# Substitutions in a minibinder against a flavin reductase like domain-containing protein

A phenylalanine on one strand of the target, a flavin reductase like domain-containing protein, sits against side chains from two helices of a 71-residue minibinder. The rest of the site spreads across neighbouring strands, a helix and several loops. All structures and outcomes here are computed, so each verdict rests on a prediction rather than an assay.

Target sequence: MSHLLQNAGLPATDVLNALAFKQLMRGVASSVSVVTTFHHGIPHGMTATAFSSVSADPPTVLIVLNKGTRSHPLISESRRFVVNVLRDDQRELGNHFSGKLDDQFAAVDYHAGQLGAPVLDGVVSYFECETVDAFDAGSHTIFVGRVVAGATNETSPLLYHDGQYKAVLPLSN

Starting binder sequence: SEWFRKYFTDDELELFRKTISNLFAEDDAAFRNAEELLESLRRRGGPNAEFGIHIFQILFHMIAVEEARFH

Backbone model:
Amino acid sequence: MSHLLQNAGLPATDVLNALAFKQLMRGVASSVSVVTTFHHGIPHGMTATAFSSVSADPPTVLIVLNKGTRSHPLISESRRFVVNVLRDDQRELGNHFSGKLDDQFAAVDYHAGQLGAPVLDGVVSYFECETVDAFDAGSHTIFVGRVVAGATNETSPLLYHDGQYKAVLPLSN
Amino acid sequence: SEWFRKYFTDDELELFRKTISNLFAEDDAAFRNAEELLESLRRRGGPNAEFGIHIFQILFHMIAVEEARFH
């Protein structure tokens, strides 16, 4: 068992209430992604941090999306999505896809992926997924995706930590 | 739901759903329901239950981080 999981994750003792636990979690950094899909000829995207791999064999990832978002029903109906892991200088894309604009892609550089959904240009990595399951978790749905295509490069990711976008800085010697 | 049912029983999926709902509601029952779910998985044992623990821990962590972003 990783000590990091015990310290950052599930309680081993009954020491904390839910509010105190939530405050502790602000210290945990996440990469920032844009989840994109393509449905009835229209591309859609939303900024998300709730993304993780689950298995390498078969290659499987998951995302957690709020049911109240515009993209949720479109991802549910299309049964496909791309996770675009943003580069550290792409926070404007993160802000853009967190917004409420109807025509999200007019000024965004992208190309159609293998499944038809947008792949954003210049991202750290992207994962093109077919949806294999969805789990109703009340206010949110957990989508499980089989990764069918993707790529990565040698750039650094955009992070979200303590309520702020942040970049990665190498440690000094 | 066939993917999730490989790793979780129906009772475990209900505990899963309750845990997530409690977490979003800032309800301390989330921790008790999480512990009950983990105990069920540990008791069942085997590769599928072990993978279920992995899935649940990832999701519990991710959702807790997501909730912290707004407060």

Each round alters the best design so far, called the template, and is compared with it.

## Round 1: isoleucine 20 to arginine

Ile20, in binder helix 2, packs against target Ala137. The arginine variant is predicted to engage the target far less strongly than the template and is dropped. Arg20 still touches Ala137, but binder Phe24 shifts from target His140 to Phe21, and binder Glu26 loses its salt bridge to target Lys22. A long, charged side chain probably suits this nonpolar spot poorly and unsettles its neighbours.

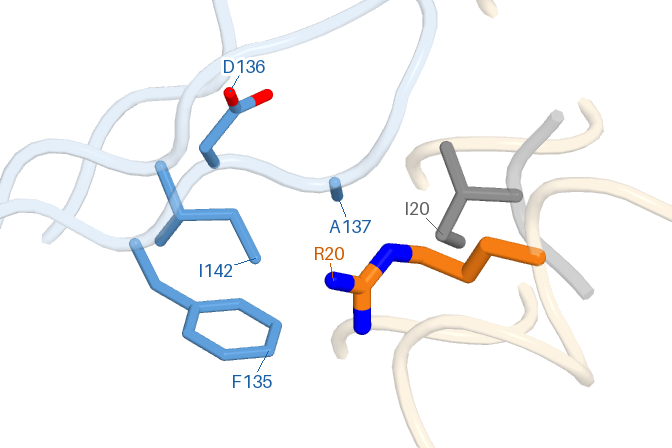
Isoleucine 20 (gray) to arginine (orange), with target Phe135, Ala137 and Ile142 in blue. Throughout, dashed lines are the polar contacts of just the one model drawn; the text goes by what most predictions agree on, which may be fewer bonds.

## Round 2: histidine 71 to tyrosine

His71, the binder's C-terminal residue, grazes target Lys22. With tyrosine here, predicted binding stays about flat, and histidine is kept. Tyr71 lies against target Leu19 and Lys22, and its backbone hydrogen-bonds to target Arg26. Contacts at a potentially mobile chain end may be worth little.

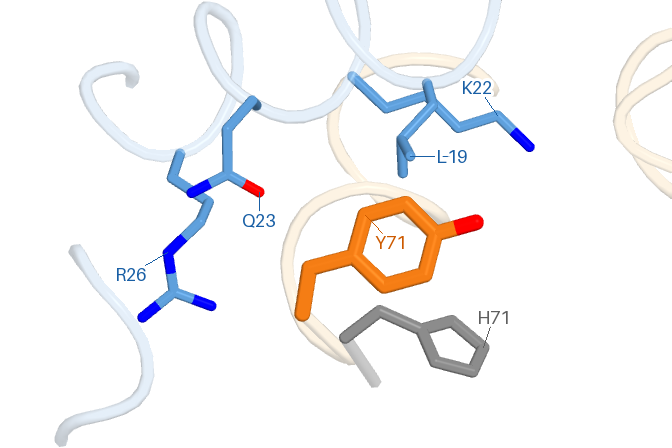
Histidine 71 to tyrosine, beside target Leu19, Lys22 and Arg26.

## Round 3: glutamine 57 to leucine

Gln57, in binder helix 4, makes only faint contact with target Leu10. The modelled interface with leucine is worse than the template's, so glutamine stays. Leu57 finds no lasting partner, and binder Ala68 loses both its packing and its backbone hydrogen bond with target Arg26. The position may prefer a polar residue, though the local contacts do not explain that distant loss.

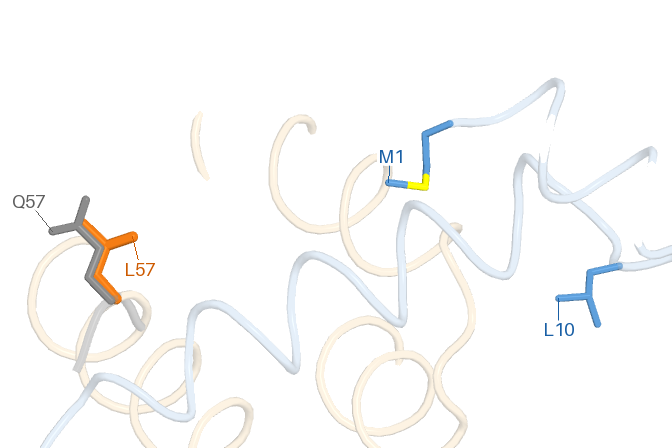
Glutamine 57 to leucine, with target Met1 and Leu10.

## Round 4: phenylalanine 24 to glutamine and glutamine 57 to arginine

Phe24, in binder helix 2, rests on target His140, while binder Gln57 brushes target Leu10. The double variant is expected to bind about as well as the template and is not adopted. Gln24 hydrogen-bonds to target Ser139, His140 and the Ala137 backbone, whereas Arg57 has no persistent contact. The polar bonds may replace the lost ring packing, but the two effects cannot be separated.

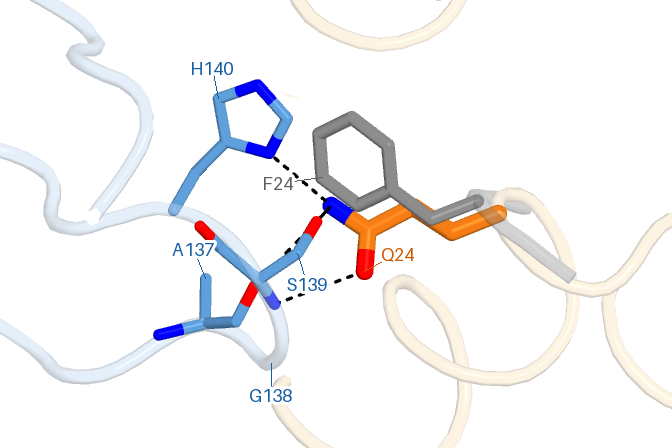
Phenylalanine 24 to glutamine, with target Ala137, Ser139 and His140.

## Round 5: arginine 69 to glutamine

Arg69, near the end of binder helix 4, hydrogen-bonds to target Thr49 and lies against it and Tyr160. Glutamine helps predicted binding, and this variant becomes the template. Gln69 hydrogen-bonds to the target backbone at Arg26, Val28, Asp162 and Gly163, and packs against Arg26, Tyr160 and His161. Its shorter, neutral side chain both donates and accepts hydrogen bonds, which probably suits this backbone-lined pocket better than arginine, whose side chain only donates.

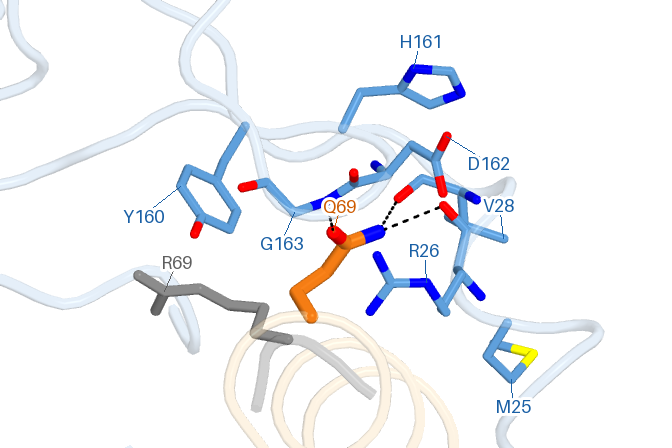
Arginine 69 to glutamine, among target Arg26, Val28 and Tyr160 through Gly163.

## Round 6: phenylalanine 16 to leucine

In the current template, Phe16 of binder helix 2 contacts target Phe135 and Ile142. Once leucine is introduced, the design becomes a tighter binder in the prediction, and the substitution is carried forward. Leu16 keeps only the Phe135 contact, while binder Ser21 gains a hydrogen bond to the target Ala137 backbone and binder Phe24 replaces Ile63 against target Val64. The smaller side chain may let helix 2 settle more favorably.

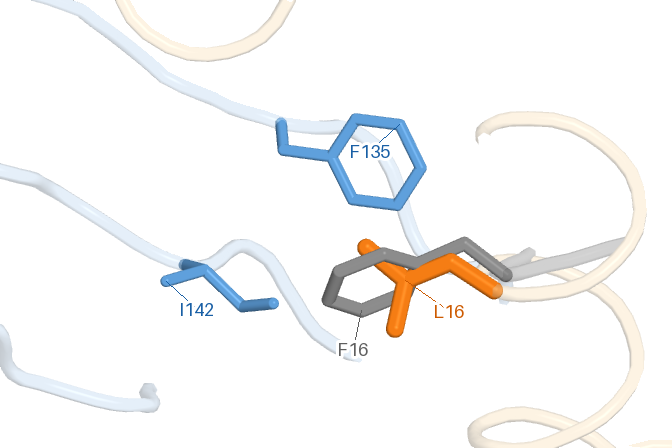
Phenylalanine 16 to leucine, beside target Phe135 and Ile142.

## Round 7: glutamate 66 to isoleucine

Glu66, in binder helix 4, lightly touches target Thr49, Ala50 and Val64. The isoleucine variant is modelled to engage the target about as strongly as the template, which is retained. Ile66 packs against Ala50, while binder Gln69 gains hydrogen bonds to target Ser30 and Thr49 but lets go of Arg26. These gains and losses may cancel.

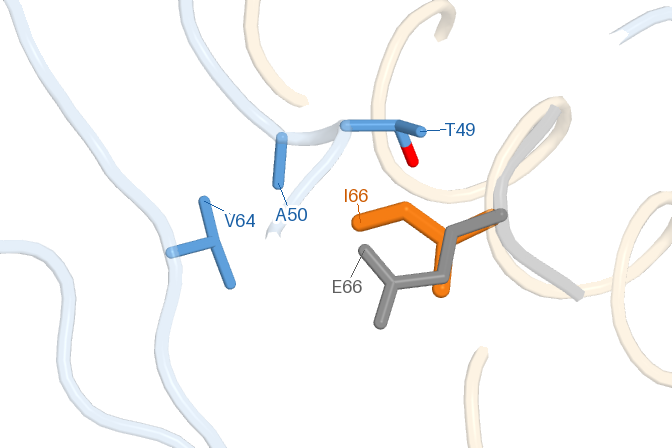
Glutamate 66 to isoleucine, with target Thr49, Ala50 and Val64.

## Round 8: phenylalanine 56 to isoleucine

Phe56, in binder helix 4, leans on target Leu10. If isoleucine replaces it, computed binding remains about level, so the template stands. Ile56 hardly reaches Leu10, suggesting that this contact with the target's N-terminal stretch contributes little.

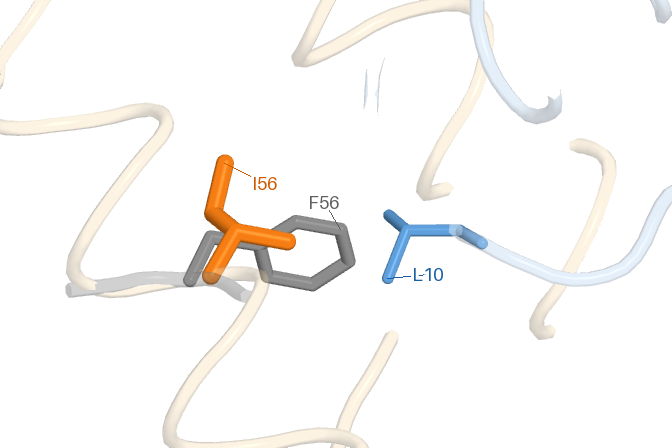
Phenylalanine 56 to isoleucine, beside target Leu10.

## Round 9: glutamate 35 to lysine

Glu35, in binder helix 3, hydrogen-bonds to target Ser2 and packs against it and Leu5. The predicted interface with lysine is roughly equal to the template's, and glutamate remains. Lys35 holds no stable contact, and binder Leu38 also leaves target Leu5. The target's N-terminus again appears peripheral.

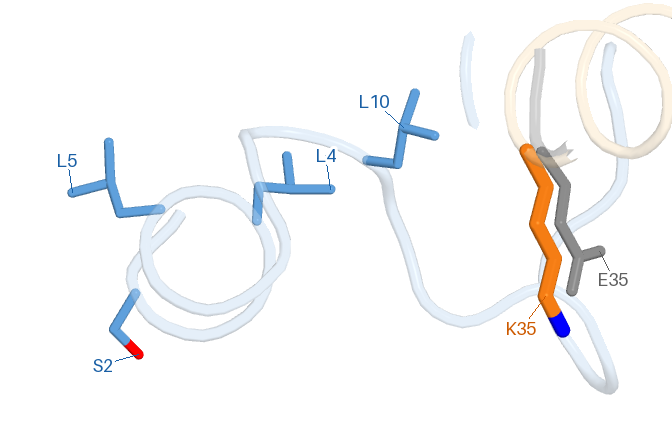
Glutamate 35 to lysine, with target Ser2, Leu4, Leu5 and Leu10.

## Round 10: phenylalanine 24 to leucine and glutamine 57 to glutamate

Binder Phe24 now sits against target Val64 and His140, and binder Gln57 hydrogen-bonds to the target Ala8 backbone. The variant is expected to bind about as well as the template, and neither substitution is kept. Leu24 retains only His140, while Glu57 has no regular partner. The result is consistent with position 57 favoring polarity over any particular contact, although both charged replacements come paired with a change at position 24.

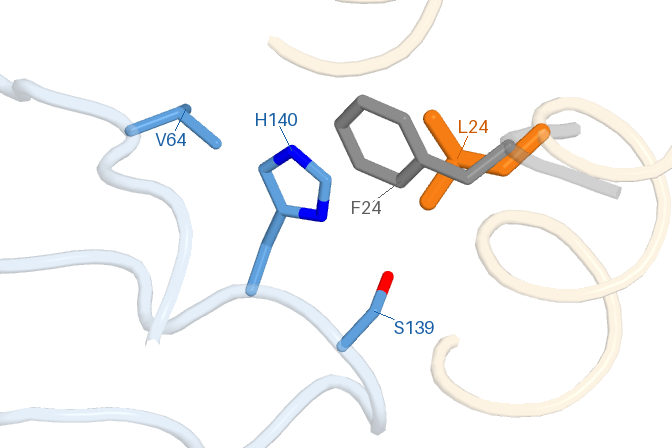
Phenylalanine 24 to leucine, with target Val64, Ser139 and His140.

## Round 11: methionine 62 to valine and glutamate 67 to valine

In binder helix 4, Met62 reaches target Ala50, Phe51, Ser52 and Leu62, while Glu67 skims target Lys22. Together the valines improve predicted binding, and both enter the template. Val62 contacts only Ala50, Val67 still just skims Lys22, and binder Ile63 regains target Val64. Less bulk at position 62 may seat the helix better on the target's strands, but neither substitution is tested alone, so the gain belongs to the pair.

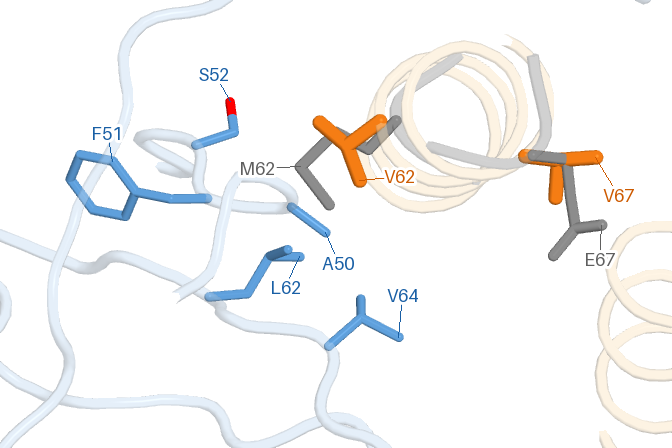
Methionine 62 to valine and glutamate 67 to valine, with target Ala50, Phe51, Ser52, Leu62 and Val64.

## Round 12: phenylalanine 24 to leucine and valine 65 to arginine

Binder Phe24 contacts target Val64 and His140, and Val65 in binder helix 4 meets target Val28. With both substitutions, the modelled binder is neither clearly tighter nor weaker, and the template is unchanged. Leu24 again keeps only His140. Arg65 extends along target Met25, Val28 and Ser30 and hydrogen-bonds to the Thr49 backbone. The cost of confining a flexible, charged side chain may offset these additions.

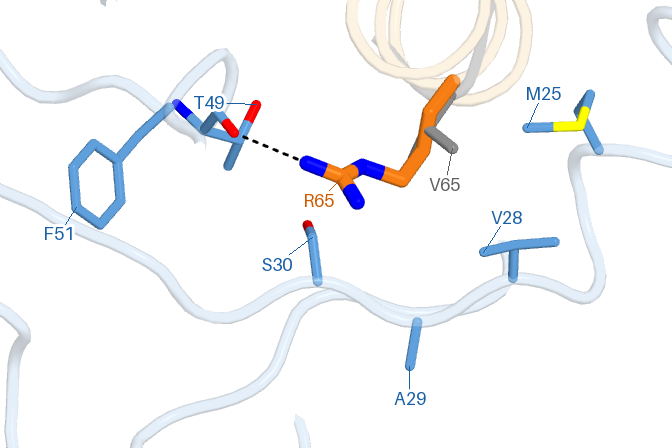
Valine 65 to arginine, with target Met25, Val28, Ser30 and Thr49.

## Round 13: histidine 71 to aspartate

The backbone of binder His71 now hydrogen-bonds to target Lys22. The aspartate variant is predicted to engage the target about as strongly as the template and is set aside. Despite its complementary charge, Asp71 only brushes Lys22. As with tyrosine, the terminal side chain seems to matter little.

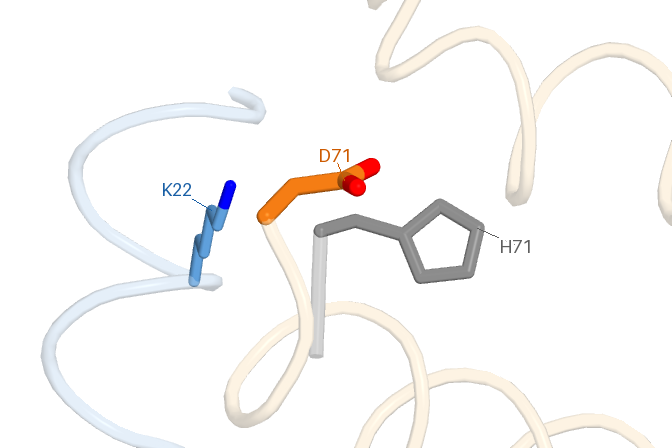
Histidine 71 to aspartate, beside target Lys22.

## Round 14: aspartate 28 to valine and histidine 61 to valine

Asp28, in binder helix 3, touches target Asn17 and hydrogen-bonds to the Ala18 backbone. His61, in binder helix 4, grazes target Met25 and Val28. If both become valine, expected binding holds roughly steady, and the pair is not taken up. Val28 of the binder packs against target Asp14 and Ala18, perhaps compensating for the lost hydrogen bond, while binder Val61 scarcely meets Met25.

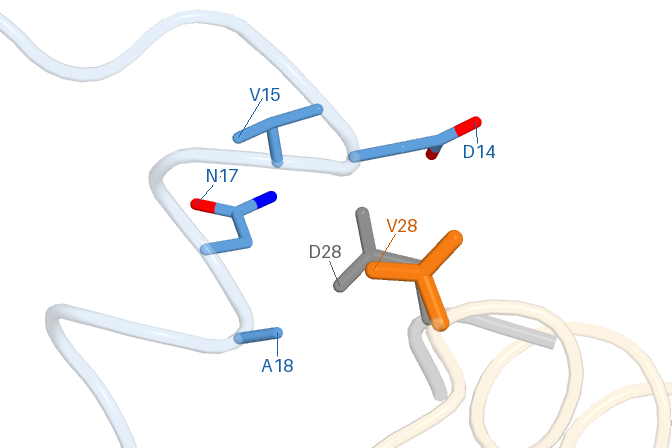
Aspartate 28 to valine, with target Asp14, Asn17 and Ala18.

## Round 15: arginine 17 to isoleucine

Arg17, in binder helix 2, lies across target Phe135 and Ala137. The computed interface with isoleucine is about equal to the template's, so arginine stays. Ile17 keeps only Phe135, suggesting that this position supplies nonpolar surface and does not need a charge.

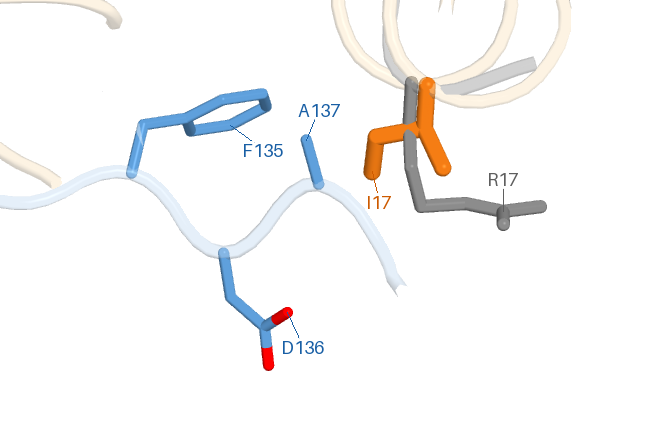
Arginine 17 to isoleucine, with target Phe135, Asp136 and Ala137.

## The resulting design and what the predictions favor

The best design carries phenylalanine 16 to leucine, methionine 62 to valine, glutamate 67 to valine and arginine 69 to glutamine. Its predicted binding is far better than that of the starting design, and its interface is modelled with confidence.

Final binder sequence: SEWFRKYFTDDELELLRKTISNLFAEDDAAFRNAEELLESLRRRGGPNAEFGIHIFQILFHVIAVEVAQFH

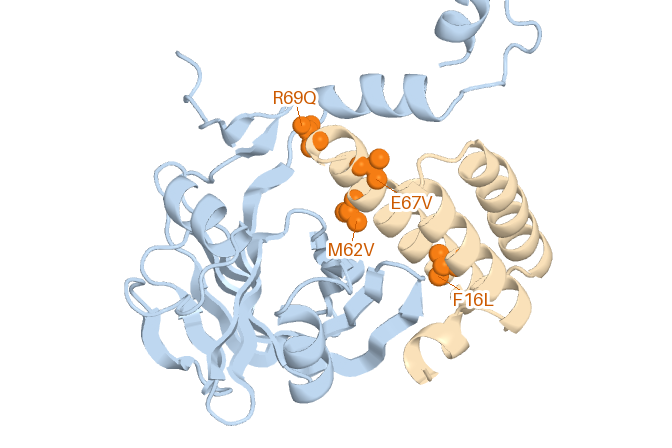
The final complex, with the target in pale blue, the binder in pale orange and side chains that differ from the start as orange spheres.

The predictions favor a nonpolar face over target Phe135, Ala137 and Ile142, formed by binder Phe4, Leu13, Leu16 and Ile20, with leucine preferred to phenylalanine at 16. Binder Trp3 and Phe4 also make backbone hydrogen bonds to target Asp133, and binder Phe31, Phe60 and Ala64 cover target Phe21, although none of these five positions is varied.

Along helix 4, the favored design places aliphatic side chains at 58, 59, 62 and 63 against target Ala50, Val54, Leu62 and Val64. The valines at binder positions 62 and 67 are supported only as a pair. At 69, the predictions favor a neutral amide that can bond to the target backbone around Arg26 and Asp162.

They disfavor arginine at 20 most strongly, and also leucine at 57, where polar residues appear acceptable. The substitutions tried at binder positions 17, 24, 28, 35, 56, 61, 65, 66 and 71, some only in pairs, leave predicted binding about level. On this target, well-fitted nonpolar side chains and a well-placed amide appear to count for more than extra bulk or added contacts at the rim.